# Side-chain substitutions in a minibinder for phosphoribosyl-AMP cyclohydrolase

The surface that the binder covers on its target, phosphoribosyl-AMP cyclohydrolase from the Terrabacteria group, is built mostly from helices and loops. It mixes nonpolar side chains with charged residues and exposed backbone groups.

Target sequence: MAGCTNPQSTPTVQSASCENPVTENDVLAAQESWGKAIVAIGKAENPQAEAQSTLDRLYGYDLGTVLFKPTLASDDPFRGTEKEALSYFVGGSISEDEGFALAPFNNVRFENEGIITQCNTAISMGEYFFTKTDGSEIKVEYTFGYVRDENGDLKINLHHSSLPYQANKGDQ

Starting minibinder, 77 residues: GIKLDEELEELLEELPENLQAIVRFQMYIFSEPAWEEFFEHMRKRILPRVEDEEDKEKLRRFLDAAEEEFERRARRR

This is the structural model for those sequences.
């Protein structure tokens, strides 16, 4: 390949429909925004209002289907509506919801396994670490999917989250 | 995590299920030496959000009883 004489000067074919492709840096920024939002909810004067604002800004419930399977949900593992997601973050309407974001957490940091971008969408997978008030961290495995909205903002349309598998636990 | 004796556990169980879930998560998140921060957080951030007055009073009674127990434990040290 190196040193081959090639008379072609044909430009690389590009996707005709992709004006503003999602980049890896866009995903990293969206992760940082999400982490800061979780911290802000737990410290807010009105956590419910802050969580509602977070969902409005960061999740795509107003754009279409959002697939959400959070870690701390068992009887009903899914939070497919914005109201249900609000319940997961701050408790209230679904009785098993513990108010995950009410912790509070002092920090959230990501360690990504990988990021896939495809025009106006992206999928990110890895681990995130929630720092408790005593400085210790909870390690959780995550997957986020994103779609870019009309304003160019990334909105979450897939969120799967789970604790690492523990082989020593009983069959429950 | 914050640990309760049997009497305090019974008081917690008088709360509606959704409040029990919230309180138990908070007890998991805070370490036991940080019990003062736990009770401050519960009273400042969680208790005011309870809309039903009967449920709020049940939660307040639980917090009062539990905090008194932890204060008593600390005085014996």
């Amino acid at each position: 390949m190196a040193g081959c004489t090639n008379p072609q000067s044909t430009p690389t074919v590009q996707s005709a429909s992709c004006e503003n492709p999602v980049t890896e840096n866009d995903v990293l920024a969206a992760q940082e925004s999400w982490g800061k939002a979780i911290v802000a909810i737990g410290k807010a004067e009105n956590p419910q209002a802050e969580a509602q604002s977070t969902l409005d800004r960061l999740y795509g419930y107003d754009l279409g289907t959002v697939l959400f399977k959070p870690t701390l949900a068992s009887d009903d593992p899914f939070r497919g509506t914005e109201k249900e997601a609000l319940s997961y973050f701050v408790g209230g309407s679904i009785s098993e919801d513990e108010g995950f974001a009410l912790a509070p957490f002092n920090n959230v940091r990501f360690e990504n396994e990988g990021i896939i971008t495809q025009c106006n969408t992206a999928i990110s997978m890895g681990e995130y670490f929630f720092t408790k008030t005593d400085g210790s961290e909870i390690k959780v495995e995550y997957t986020f999917g994103y779609v870019r909205d009309e304003n160019g903002d990334l909105k979450i349309n897939l969120h799967h989250s789970s604790l690492p598998y523990q082989a020593n636990k009983g069959d429950q | 995590g914050i640990k309760l004796d049997e009497e305090l556990e019974e008081l917690l169980e008088e709360l509606p299920e959704n409040l029990q879930a919230i309180v138990r998560f908070q007890m998991y998140i805070f370490s036991e030496p940080a019990w003062e921060e736990f009770f401050e957080h519960m009273r400042k951030r969680i208790l005011p959000r309870v809309e039903d007055e009967e449920d709020k009073e049940k939660l307040r009674r639980f917090l009062d009883a539990a905090e008194e127990e932890f204060e008593r434990r600390a005085r014996r040290r």

The binder's second helix lies along the target's S95 to F105 stretch and also reaches L72 and K132. Its third helix meets target L102, P104, V90 and the segment from K43 to P47. All structures and binding effects here are computed estimates that await experimental confirmation.

## I46M

Against the target, the I46M mutant is predicted to perform worse than the starting design. Binder I46, in helix 3, rests against target L102, and methionine keeps that contact, so the contacts alone do not explain the loss. Perhaps the branched, less flexible isoleucine fits more snugly. I46 stays.

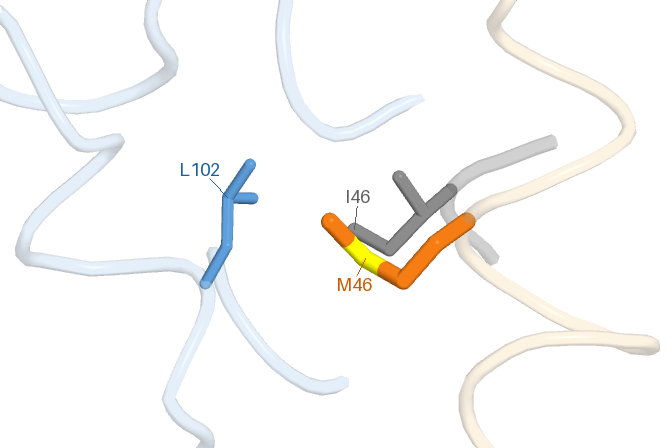
I46M beside target L102, with the old side chain in gray, the new one in orange and the target in blue. Only one of the repeated predictions is pictured each time, with dashes for its possible hydrogen bonds; some don't hold up in repeat predictions, and the text doesn't count them.

## I22R

Predicted binding after I22R is far worse than that of the best design so far. Binder I22, in helix 2, lies against target E98. Arginine might seem a natural partner for glutamate, but the mutant has no reliable modelled placement. A long, charged side chain may be hard to accommodate here, and I22 is retained.

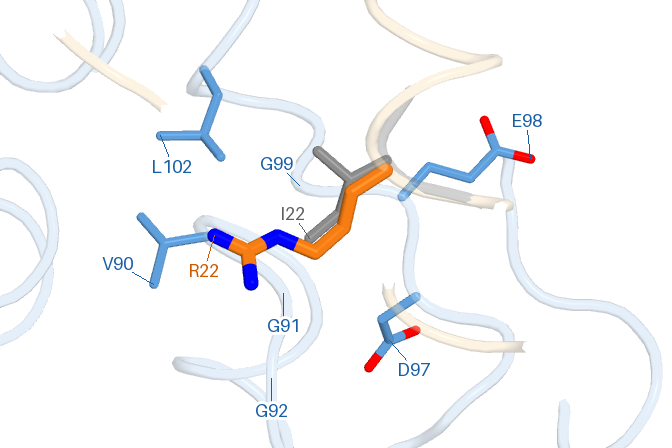
I22R laid onto the earlier design's pose, near target V90, D97, E98 and L102.

## R49K

R49K is computed to be strongly unfavorable. From helix 3, binder R49 touches target P47 and hydrogen-bonds to the backbone of V90. Lysine preserves the charge, but its contacts cannot be assigned with confidence. Its more concentrated charge may sit poorly beside these nonpolar residues. The substitution is dropped.

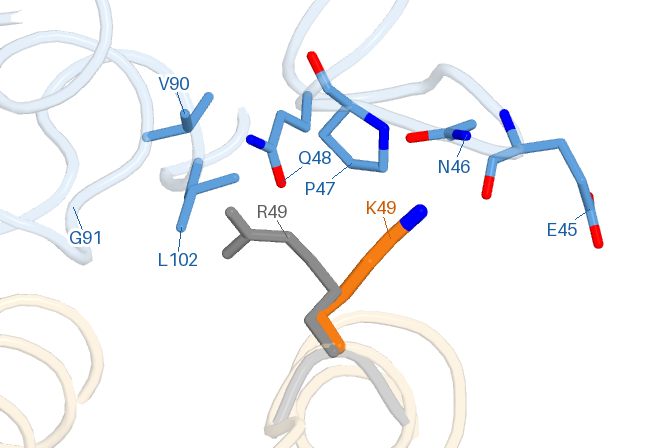
R49K laid onto the earlier design's pose, near target P47, Q48, V90 and L102.

## I29V

With I29V, the binder is expected to hold the target less firmly. Binder I29, in helix 2, nestles against target A103, F105 and K132. Valine is one carbon smaller and may fill this space less completely, although the mutant's placement is too uncertain to confirm that. I29 remains.

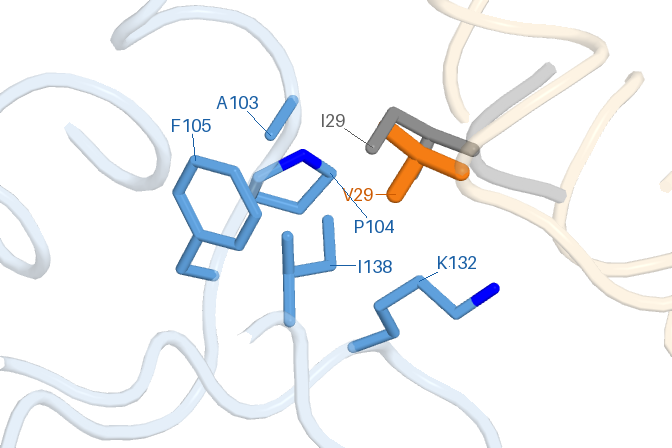
I29V among target A103, P104, F105, K132 and I138.

## I22N

The I22N mutant is predicted to perform far worse than the best design so far. Asparagine is close to isoleucine in size, but offers a polar amide where hydrocarbon meets target E98. No dependable complex emerges. Together with I22R, this suggests that the position needs nonpolar packing despite its charged neighbor. I22 stays.

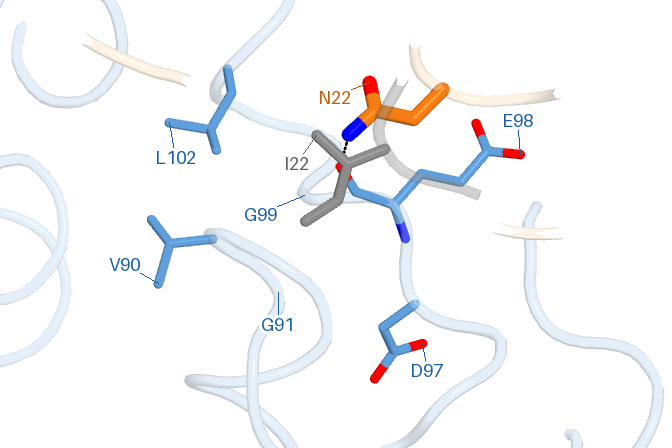
I22N with target V90, D97, E98 and L102.

## I22L

Modelled binding after I22L is far worse than that of the best design so far. Leucine is as large and about as hydrophobic as isoleucine, but branches one carbon farther from the backbone. Whether it still meets target E98 is unresolved. Shape therefore seems to matter at binder position 22 as well as polarity, and isoleucine is kept.

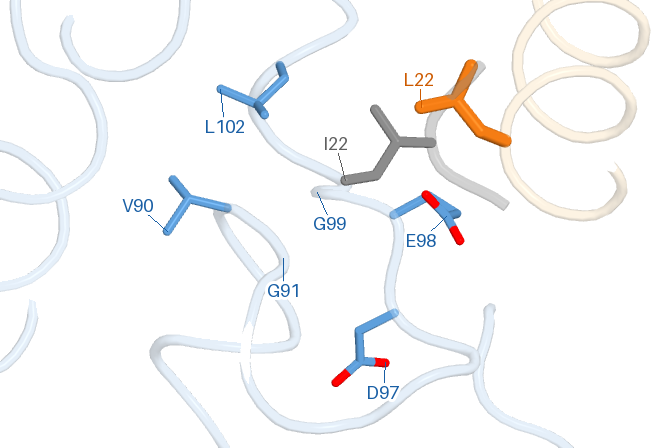
I22L with target V90, E98, G99 and L102.

## I29F

The prediction for I29F is strongly unfavorable. An aromatic ring replaces the isoleucine that sits against target A103, F105 and K132, and the binder can no longer be positioned reliably. Since valine also loses ground, a plausible reading is that valine underfills this space and phenylalanine crowds it. I29 is retained.

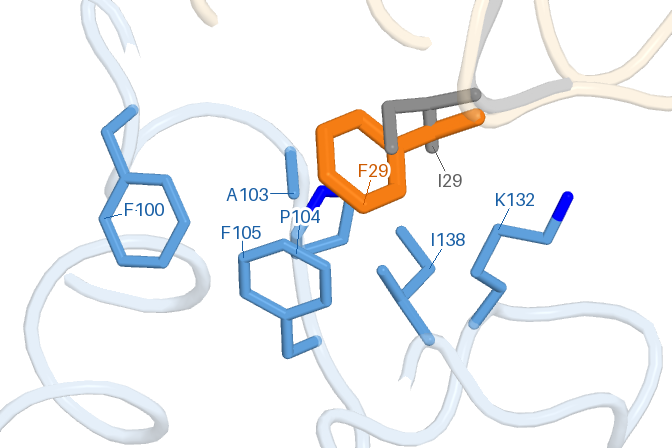
I29F laid onto the earlier design's pose, near target F100, A103, F105 and K132.

## Q26E

With Q26E, the binder is predicted to hold the target far less firmly. Binder Q26, in helix 2, hydrogen-bonds to the backbone of target L102 and touches A103. Glutamate has nearly the same shape, but is negatively charged and cannot donate a hydrogen bond to a backbone carbonyl. That could explain the loss, though the mutant's contacts are uncertain. Q26 stays.

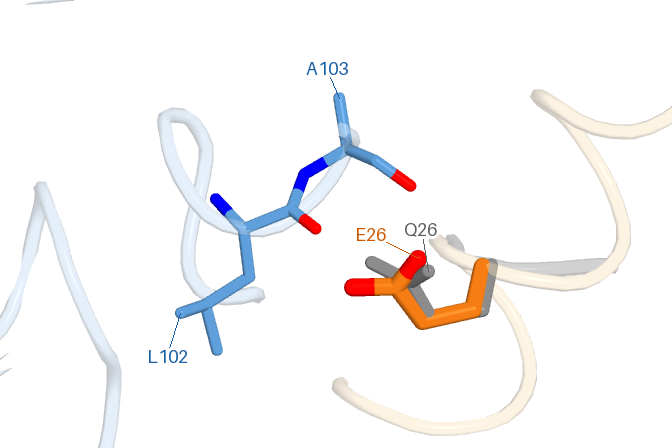
Q26E laid onto the earlier design's pose, beside target L102 and A103.

## F25I

Against the target, the F25I mutant is computed to perform far worse than the best design so far. Binder F25, in helix 2, spreads its ring across target L72, E98 and F100. The mutant yields no trustworthy arrangement, but a shorter, branched side chain probably cannot cover the same surface. F25 remains.

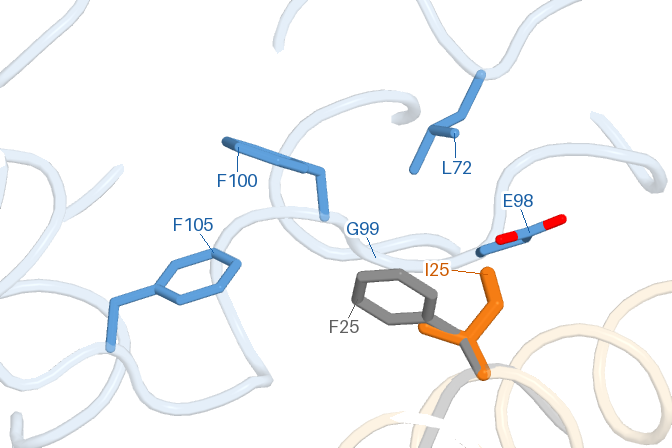
F25I laid onto the earlier design's pose, near target L72, E98 and F100.

## F25M

Predicted binding after F25M is far worse than that of the best design so far. Methionine is nonpolar and reaches farther than isoleucine, yet its position relative to target L72, E98 and F100 is unsettled. The flat, rigid face of phenylalanine may matter more than hydrophobicity alone, and the ring is kept.

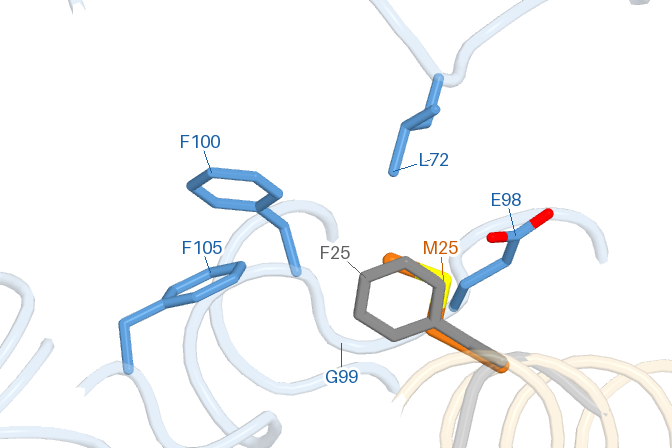
F25M laid onto the earlier design's pose, near target L72, E98, F100 and F105.

## A21R

A21R is predicted to be strongly unfavorable. Binder A21, in helix 2, touches target E98 with only a methyl group for a side chain. Arginine could in principle form a salt bridge there, but no credible complex supports one. The helix may approach too closely to leave it room. A21 stays.

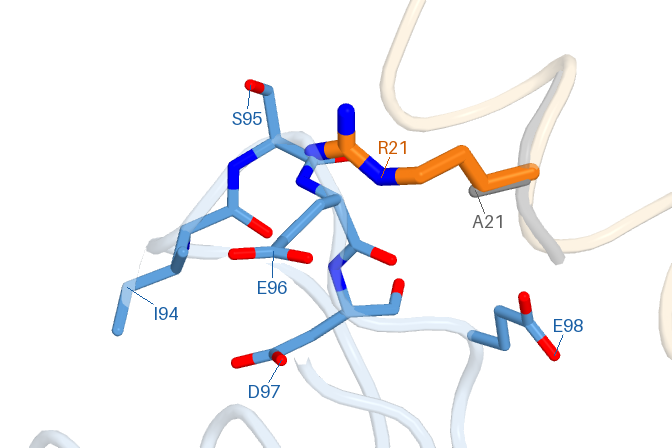
A21R laid onto the earlier design's pose, beside target I94 through E98.

## F25R

With F25R, the binder is expected to hold the target far less firmly. Arginine has a flat end group, but brings charge to a site where the original ring meets nonpolar target L72 and F100 as well as E98. Its own contacts are undetermined. Like the isoleucine and methionine results, this suggests a need for a broad, nonpolar ring. The starting design remains the best so far.

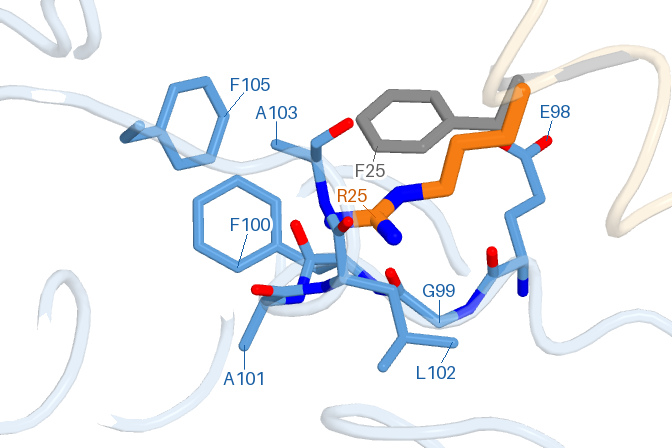
F25R laid onto the earlier design's pose, near target E98, F100, A103 and F105.

## S31N

The S31N mutant is predicted to perform about on par with the best design so far. Binder S31, in a loop, only grazes target D134, whereas the longer asparagine forms a hydrogen bond to it. Such a bond may simply replace bonds to water, giving little net gain. The substitution is not carried forward.

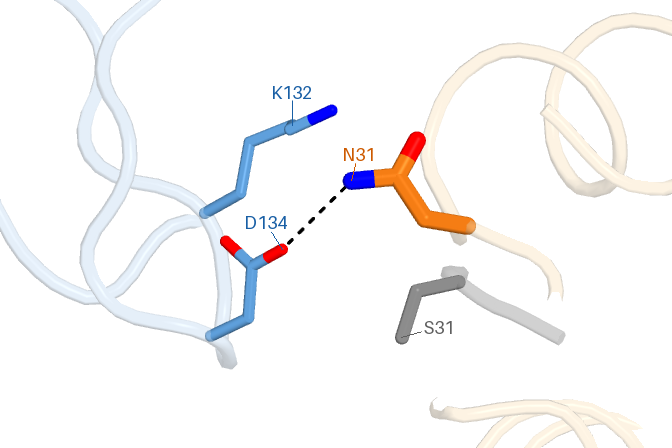
S31N beside target K132 and D134.

## Y28W

Computed binding after Y28W is better than that of the best design so far. Binder Y28, in helix 2, makes only glancing contact with target K132 and I138. Tryptophan settles against I138, a nonpolar strand residue, and its larger ring system probably buries more of that side chain. This mutant becomes the best design so far.

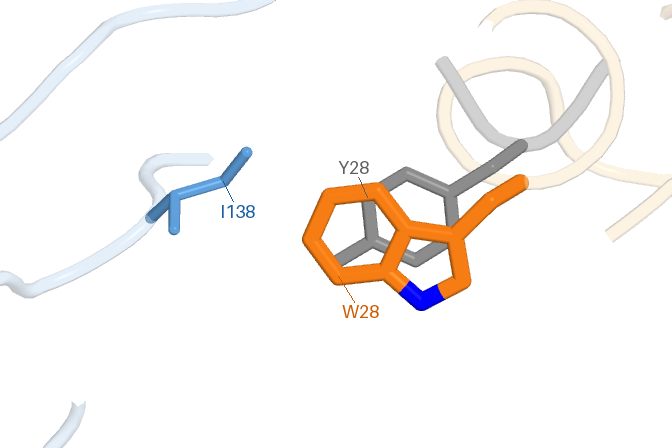
Y28W beside target I138.

## R49M

R49M, added to the design carrying W28, is predicted to be strongly favorable. In that design, binder R49 rests against target P47 and L102. Methionine keeps both contacts and adds packing against Q48 and V90. Elsewhere, binder Q26 loses its packing against target A103, and binder H41 loses a hydrogen bond to the A103 backbone.

An uncharged, flexible side chain apparently suits this largely nonpolar patch well enough to outweigh those losses. That reading also fits lysine, which has similar reach but retains a charge. M49 is carried forward.

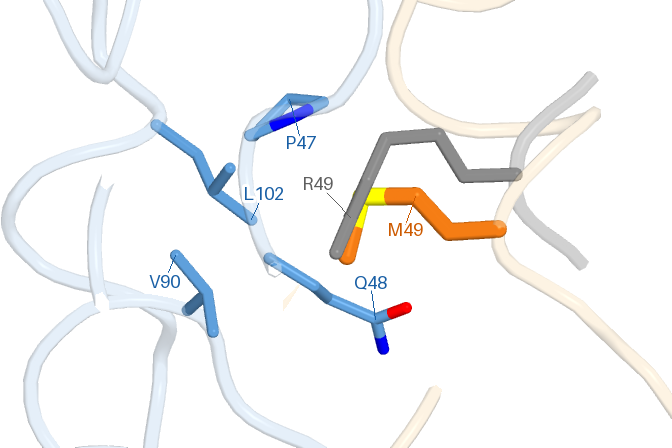
R49M among target P47, Q48, V90 and L102.

## Y28W+R49M

The best design overall is Y28W+R49M. Its interface is modelled with confidence, and its predicted binding is far better than that of the starting design.

Final sequence: GIKLDEELEELLEELPENLQAIVRFQMWIFSEPAWEEFFEHMRKRILPMVEDEEDKEKLRRFLDAAEEEFERRARRR

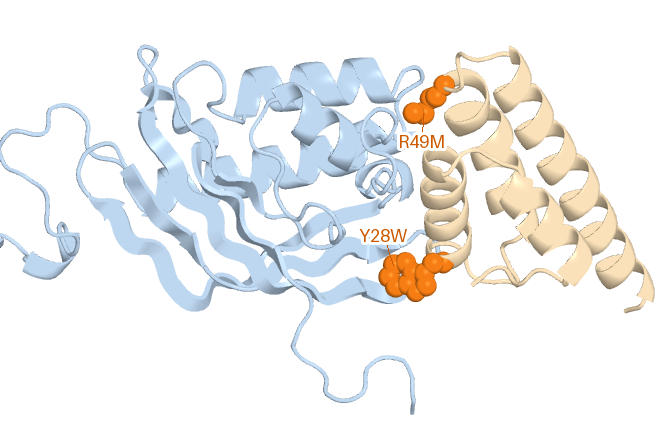
The whole final complex, with the target in pale blue, the binder in pale orange and the Y28W and R49M side chains as orange spheres.

## What this target wants from a binder

The predictions favor closely fitted nonpolar side chains along binder helix 2: a small A21 and a beta-branched I22 against target E98, an aromatic F25 across L72 and F100, and a medium-sized I29 against A103, F105 and K132. They also favor a large ring at binder position 28, facing target I138. On helix 3, they prefer isoleucine at 46 against target L102, and uncharged methionine at 49 among target P47, Q48, V90 and L102.

The modelled hydrogen bonds go to the target's backbone. The neutral amide of binder Q26 is favored for reaching target L102 and A103. Binder H41 and R45 bond to target L102 and A44 respectively, though no mutant tests their importance.

The predictions argue against introducing charge at binder positions 21, 22, 25 or 26, even where an opposite charge lies nearby, and against lysine at 49. They also discourage seemingly conservative nonpolar swaps at 22, 25, 29 and 46, where this surface appears to distinguish side chains by their shape.